Designing a minibinder against a Streptomyces YfjI family protein

How can a small helical protein grip a surface that is partly greasy and partly charged? This site on a YfjI family protein from Streptomyces is built mostly of helices, with leucines and aromatic rings lying near arginine and lysine. A binder must cover the nonpolar parts without leaving polar groups stranded from both water and partners. All structures and changes in binding described here are computed, not measured.

The target sequence is: MAGWADPALLQLTPEADAVLLAFQKVTESRLGPDGSYAPIVKWASKRDGAVARIAGLLHLATHPEDGWHKPIDAATMAAATTLSDYFTAHALDVFDTMSADPAHDAALTVLAQLVTGRLTQFTKRELFRMLRRADFPAIGDLDPALTLLEEHGWIRQQPPPPRTGRGGRPPSPRYETHPRIARGI

The starting binder, 66 residues long, is: MDKEAKEVLKIVKDAIRRLYKNGLNELAIELIEIVSELMSEGKSEEEFEAMMSELKKLLEELKKEN

Backbone model:
Amino acid sequence: MAGWADPALLQLTPEADAVLLAFQKVTESRLGPDGSYAPIVKWASKRDGAVARIAGLLHLATHPEDGWHKPIDAATMAAATTLSDYFTAHALDVFDTMSADPAHDAALTVLAQLVTGRLTQFTKRELFRMLRRADFPAIGDLDPALTLLEEHGWIRQQPPPPRTGRGGRPPSPRYETHPRIARGI
Amino acid sequence: MDKEAKEVLKIVKDAIRRLYKNGLNELAIELIEIVSELMSEGKSEEEFEAMMSELKKLLEELKKEN
């Protein structure tokens, strides 16, 4: 039970909440029977509860006088997940899988963009135009991130529109987003 | 201690120092307790003991400065 002065009770900016949710989804996928965290399910349960408390403590260390009245930002939450990833690595020999998987980093970047824009839907091409070329040099570089986000329920590809039977370039895939993205979490 | 452990230790030590020097001692202790809990069931008892020794040393130094 949370007590008074519990750092885990601090509010999150929408961007920080998105970082936390993406972290929890990756963790949940790895805790399944075939996931890399199956041997440490007991420990991972403690980790999920601890990441928010770590973020709160880092936040208050940065804002000792007024931090209780400020939301935790995305940079602070990212630092908390970095600490949590380190501790996970020391529970298992498989930490390389988490930190070396660029698709997870790419998915977090895309998710942050969707949340910032409060998008209810988008096409792959529209999303590509919103993102920096340094992060996504070609439109196909979005595919691993989009696959992960769809697998975890953040987006869903819409059915393609009916075709008239003539050739031509197919329309860019269109996705709808989870309602929490449009609300700005 | 490897590079990743040194980076983590730096982040944690900086936070403990800031919390303690601003009168938030109970929160500094809470951070140490969370680190202890998350590492206590890990595979590297040597890194756990090294990390906790460094954090305990820092806490004792901060107590003496007050």
């Amino acid at each position: 039970m949370a007590g008074w002065a519990d750092p885990a009770l601090l509010q999150l900016t929408p961007e920080a909440d998105a970082v936390l949710l993406a972290f929890q989804k990756v963790t949940e996928s790895r805790l399944g029977p075939d996931g890399s965290y199956a041997p440490i399910v007991k420990w991972a349960s403690k980790r999920d509860g601890a990441v928010a408390r770590i973020a709160g403590l880092l936040h208050l260390a940065t804002h000792p006088e007024d931090g209780w009245h400020k939301p935790i930002d995305a940079a602070t939450m990212a630092a908390a997940t970095t600490l949590s990833d380190y501790f996970t690595a020391h529970a298992l020999d498989v930490f390389d899988t988490m930190s070396a998987d660029p698709a997870h980093d790419a998915a977090l970047t895309v998710l942050a963009q969707l949340v910032t824009g409060r998008l209810t839907q988008f096409t792959k091409r529209e999303l590509f135009r919103m993102l920096r070329r340094a992060d996504f040099p070609a439109i196909g570089d979005l595919d691993p991130a989009l696959t992960l986000l769809e697998e975890h329920g953040w987006i869903r590809q819409q059915p393609p529109p009916p075709r008239t039977g003539r050739g031509g370039r197919p329309p860019s895939p269109r996705y709808e987003t989870h309602p929490r993205i449009a609300r700005g979490i | 201690m490897d590079k990743e452990a040194k980076e983590v230790l730096k982040i944690v030590k900086d936070a403990i120092r800031r919390l303690y020097k601003n009168g938030l001692n109970e929160l500094a202790i809470e951070l140490i307790e969370i680190v202890s809990e998350l590492m206590s069931e890990g595979k590297s008892e040597e890194e756990f003991e090294a990390m906790m020794s460094e954090l305990k040393k820092l806490l004792e130094e901060l107590k003496k400065e007050n």

At the outset, binder helix 1 lies against target L83, Y86 and F87 and reaches L60 and A61. Helix 2 runs from target L57 to W43, and helix 3 touches Y86 and H90. Every swap is in the binder, and each variant is compared with the parent sequence, meaning the best design so far.

Are E4L and V35F together harmful or helpful? Neither, apparently: predicted binding is about the same. In helix 1, E4 only grazes target Y86, whereas leucine rests against it. In helix 2, phenylalanine meets target F87 just as valine does. Binder L38 trades target A50 for K46, and binder E47 loses target H90, so gains and losses may cancel. Neither swap is kept.

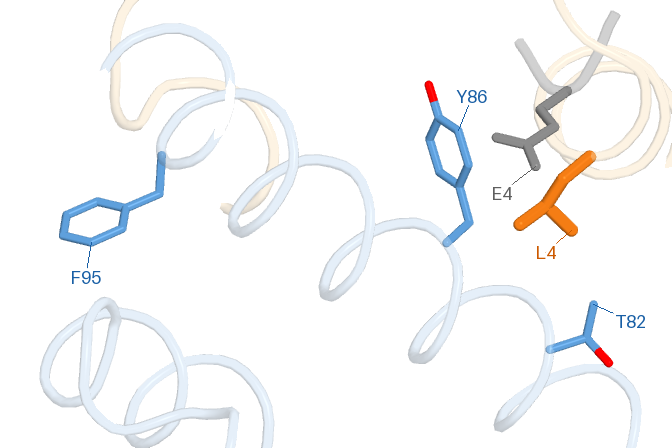
E4L near target T82, Y86 and F95, with the old side chain gray, the new one orange and target residues blue. In every panel, a dashed line is a polar contact in that particular model; only those that persist from model to model count as bonds in the text.

Would you expect E41M to loosen the binder's hold? No, it is predicted to tighten it. At the end of helix 2, glutamate forms a salt bridge with target K46. Methionine gives that up and lies against target W43 and L111. The binder shifts, bringing its E49 into a salt bridge with target R183 while its V8 and V12 leave target L83. A flexible nonpolar chain beside tryptophan may be worth more than an ion pair that competes with water. E41M joins the parent sequence.

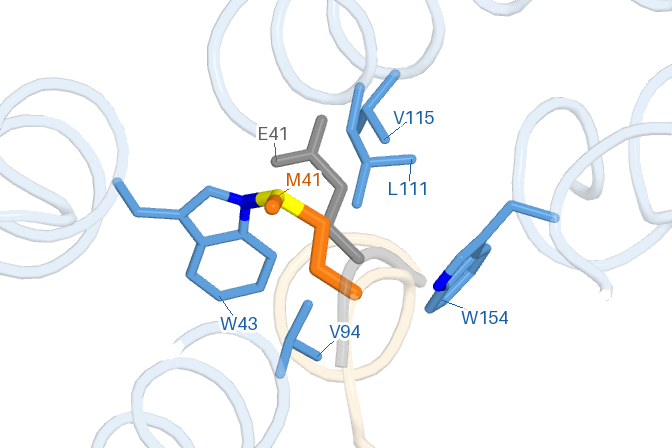
E41M among target W43, V94, L111, V115 and W154, with the old binder overlaid on the new pose.

Relative to the parent sequence, would K43L be expected to raise or lower binding? Neither; it would likely leave predicted binding about unchanged. In the loop after helix 2, lysine lies against target D93. Leucine instead meets target Y86, F87 and H90 and makes a backbone hydrogen bond to R180. The salt bridge from binder E49 to target R183 disappears, however, perhaps offsetting the new packing. The swap is dropped.

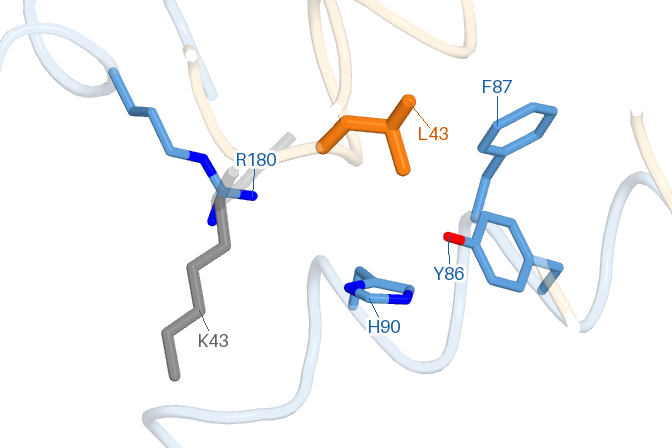
K43L with target Y86, F87, H90 and R180, the old binder overlaid on the new pose.

Is it correct to say that L38I outperforms the parent sequence? Incorrect; it is predicted to underperform. Both side chains touch target W43 and F87 from helix 2, so the contacts do not explain the loss. Isoleucine branches next to the backbone and may fit this space less comfortably. L38 stays.

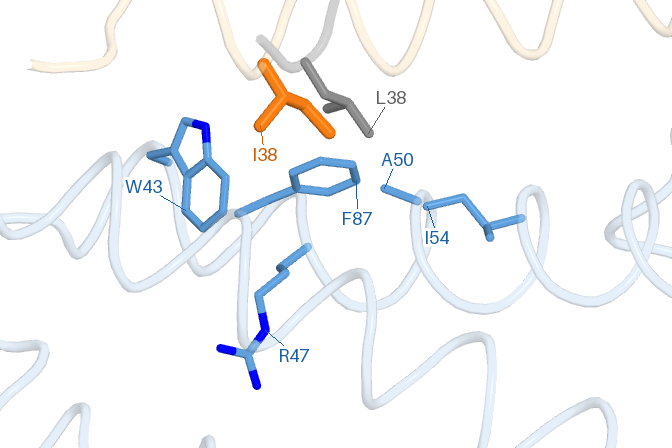
L38I among target W43, R47, A50, I54 and F87.

Would you expect L27Y to destabilise the complex? No, the complex is likely stabilised. Early in helix 2, leucine touches only target L57. Tyrosine keeps that contact, extends to target P7, L60 and W68, and hydrogen-bonds to the backbone of target A5. The ring appears to fill a nonpolar recess while its hydroxyl finds a partner at the edge. L27Y is carried forward alongside E41M.

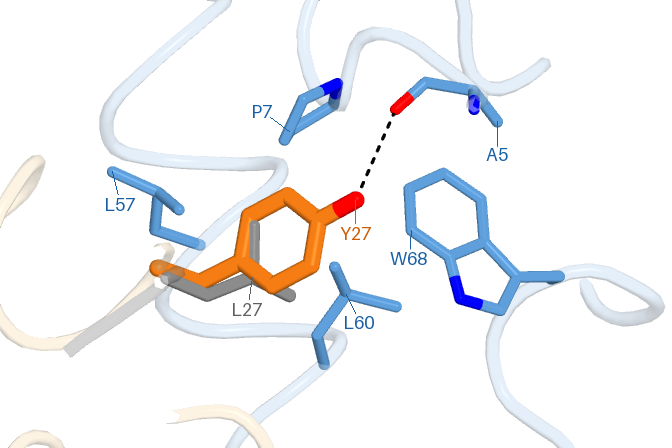
L27Y with target A5, P7, L57, L60 and W68.

Does pairing K43L with S44P reduce the predicted affinity? Yes, it reduces it. In the current parent sequence, K43 lies against target D93 and V94, and its backbone hydrogen-bonds to that of target H90. Leucine loses these contacts and rests on target Y86 and H90 as the binder shifts. Next door, serine brushes target R180 and proline brushes H90. Proline could constrain the loop, but this variant cannot separate the two effects. Both swaps are discarded.

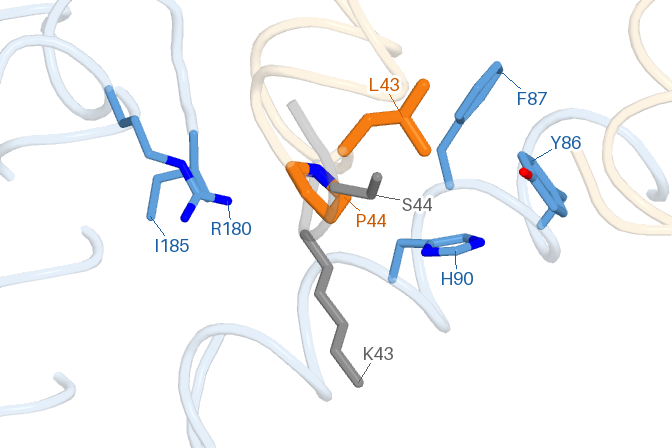
K43L and S44P near target Y86, F87, H90, R180 and I185, with the old binder overlaid on the new pose.

Is K43L combined with M51I harmful or helpful? Harmful, apparently, with weaker predicted binding. L43 touches only target H90 and lacks the backbone hydrogen bond. In helix 3, methionine reaches target Y86, while the shorter isoleucine makes no lasting contact. Binder E47 also loses its hydrogen bond to Y86. Either swap could contribute, and neither is kept.

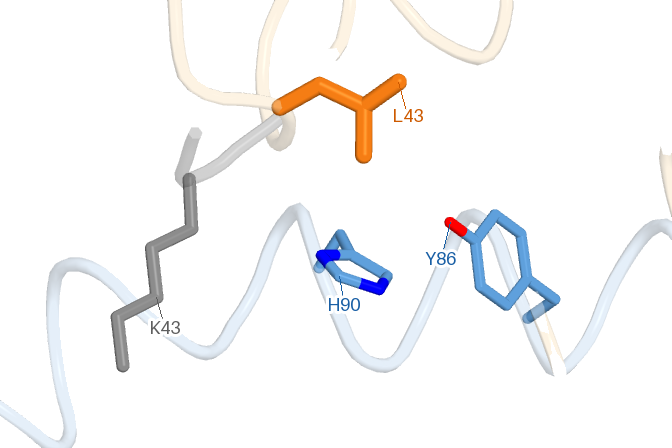
K43L beside target Y86 and H90, with the old binder overlaid on the new pose.

Would you expect K43L alone to loosen the hold of the current parent sequence? Yes, the hold is predicted to loosen. The binder shifts, and leucine settles on target F87, giving up D93, V94 and the backbone bond to H90. Binder E47 again loses its bond to target Y86. This swap was neutral before L27Y, so its cost seems to depend on the background, perhaps because the loop now has a hydrogen bond to lose. K43 stays.

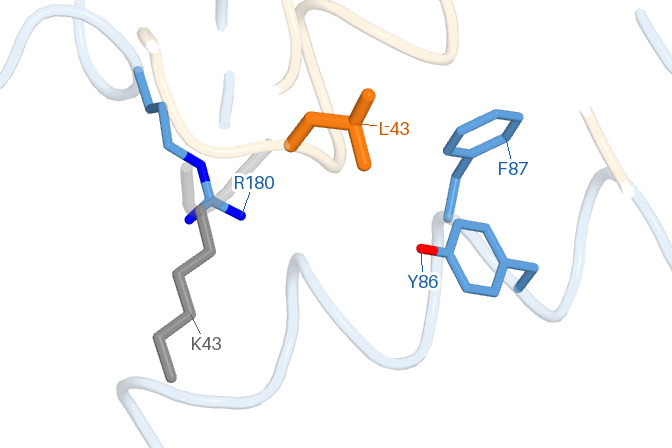
K43L near target Y86, F87 and R180, with the old binder overlaid on the new pose.

Would V8A be expected to raise or lower binding? Lower it, most likely. From helix 1, valine touches both target Y86 and F87, whereas alanine reaches only Y86. Removing the methyl branches probably leaves a gap beside the aromatic pair, and V8 is retained.

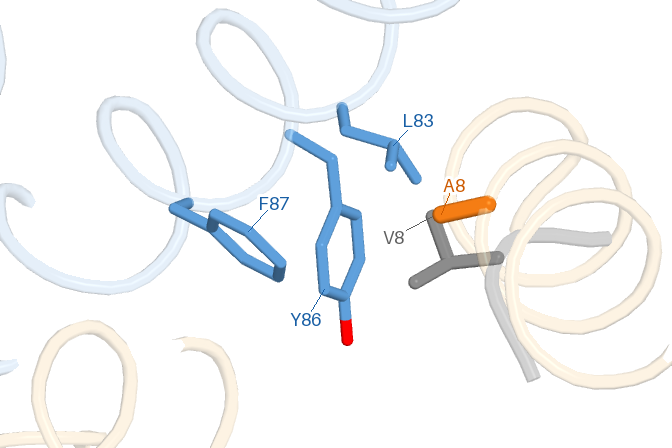
V8A facing target L83, Y86 and F87.

Is it correct to say that A5G with F48V outperforms the parent sequence? Incorrect; predicted performance is on par. Binder A5 in helix 1 rests on target Y86, which glycine hardly touches. F48 in helix 3 lies against target R180, but valine has no consistent partner. The binder shifts and its K43 gains contacts with target Y86 and F87, which may compensate. The parent sequence is unchanged.

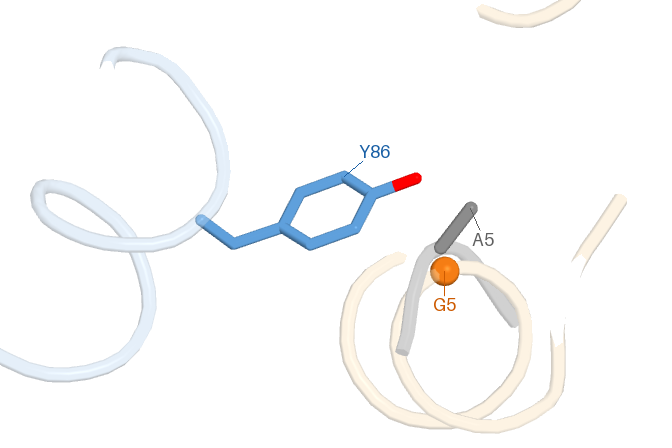
A5G beside target Y86, with the old binder overlaid on the new pose.

Would you expect V35S with S40E to destabilise the complex? No, it is likely stabilised. Both positions are in helix 2. S35 still touches target F87, as valine does. S40 grazes target W154 and R180, while E40 grazes R118, where a weak charge attraction is possible. The binder also shifts, adding contacts from its V8 to target L83, its L31 to target I54 and its I34 to target A50. Closer seating may explain the gain, though neither swap can be credited alone. Both enter the parent sequence.

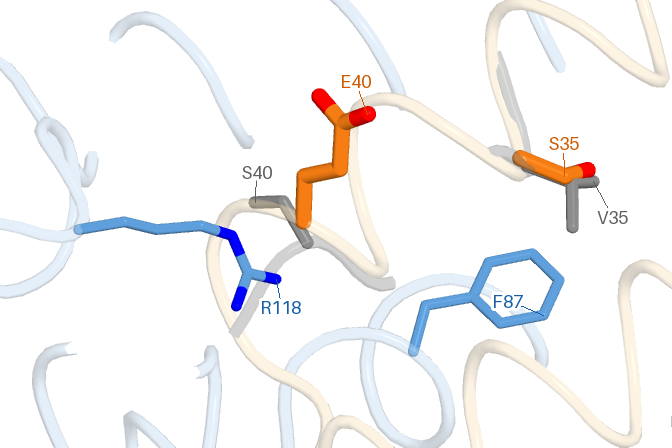
V35S and S40E with target F87 and R118, the old binder overlaid on the new pose.

Does A5G by itself reduce the predicted affinity? No, it leaves it about as is. Removing the methyl group again all but ends this position's contact with target Y86, suggesting that the contact contributes little. Alanine stays.

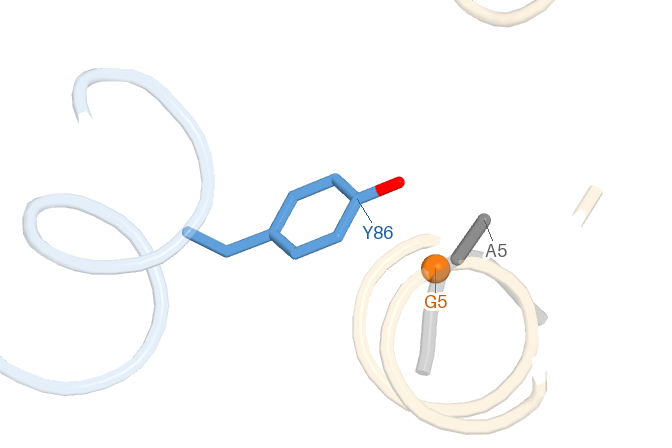
A5G next to target Y86.

Is E30L harmful or helpful? Neither, apparently, as predicted binding holds level. This helix 2 glutamate forms a salt bridge with target R53 and touches L57. Leucine keeps L57 and exchanges the salt bridge for contact with target P7. At this border between charged and nonpolar surface, the two options seem to be worth about the same. E30 remains.

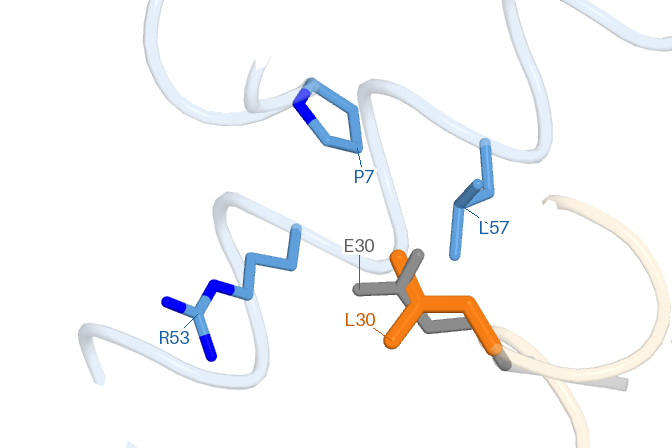
E30L with target P7, R53 and L57.

Would you expect E45D to loosen the binder's hold? Yes, it is predicted to loosen. At the start of helix 3, glutamate only skims target R183, and the shorter aspartate makes no lasting contact. Binder E37 gains a salt bridge with target K46, but binder I34, L38 and M41 lose target A50, S84 and R47, respectively. Keeping the charge seems insufficient, and the cost may arise indirectly through helix 2. The swap is dropped.

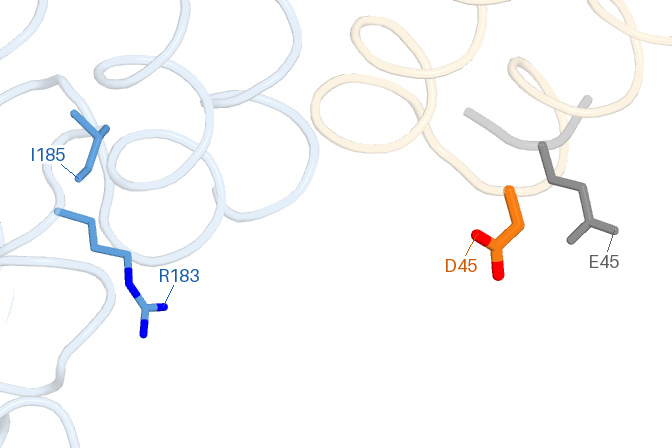
E45D near target R183 and I185.

Would E45T be expected to raise or lower binding? Lower it, most likely, and by a large margin. Threonine brushes target H90 instead of R183, the binder shifts, and the same helix 2 contacts vanish as with aspartate. Both replacements are shorter and less suited to a helix than glutamate, and threonine also removes the charge. E45 may therefore help position the neighbouring helices, although its faint contact cannot account for so large an effect. It stays.

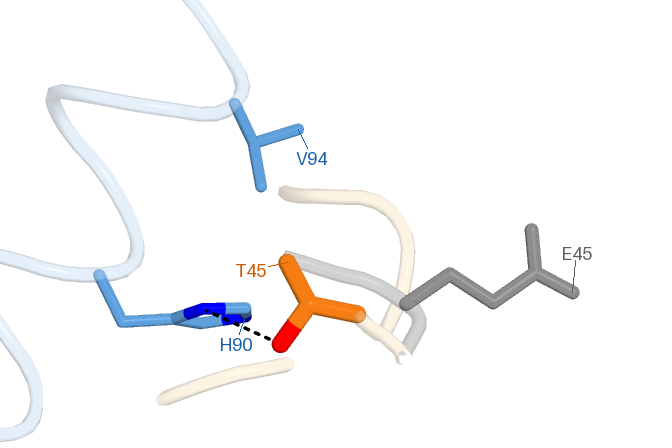
E45T near target H90 and V94, with the old binder overlaid on the new pose.

Is it correct to say that I34V outperforms the parent sequence? Correct; it is predicted to bind better. In the middle of helix 2, both side chains touch target A50, R53 and I54. Binder E30 now also packs against target R53, though it comes near the like-charged target D6. The contacts do not settle the reason, but a side chain one carbon smaller may let the helix sit closer. I34V is kept.

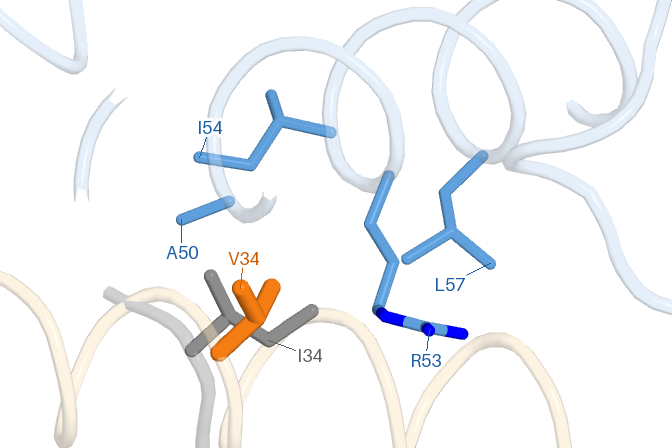
I34V among target A50, R53, I54 and L57.

The best design overall carries L27Y, I34V, V35S, S40E and E41M. It is predicted to bind far better than the starting binder, with a confidently modelled interface.

Its sequence is: MDKEAKEVLKIVKDAIRRLYKNGLNEYAIELIEVSSELMEMGKSEEEFEAMMSELKKLLEELKKEN

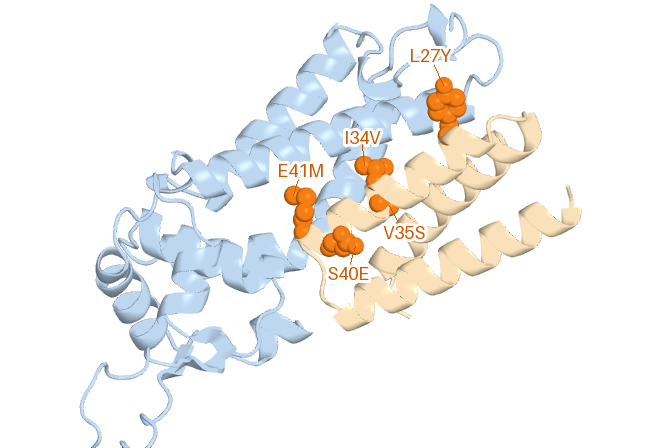
The final complex, with the target pale blue, the binder pale orange and side chains that differ from the start as orange spheres.

What, then, does this target want? The predictions favor a helix 2 with well-fitted, mostly nonpolar side chains: tyrosine at binder position 27 to reach target W68 and bond to the target backbone, a compact valine at 34 against target A50 and I54, leucine at 38 against target F87, and methionine at 41 beside target W43. On helix 1, they favor valine over alanine at 8, facing target L83, Y86 and F87. Serine at 35 and glutamate at 40 are supported only as a pair.

Around the loop, the predictions favor keeping binder K43 and E45, while positions 5 and 30 tolerate the swaps tried. They argue against isoleucine at 38, aspartate or especially threonine at 45, and leucine at 43 once Y27 is present. Extra nonpolar contact or a new salt bridge does not by itself ensure better predicted binding, so judge each swap by what happens across the whole interface.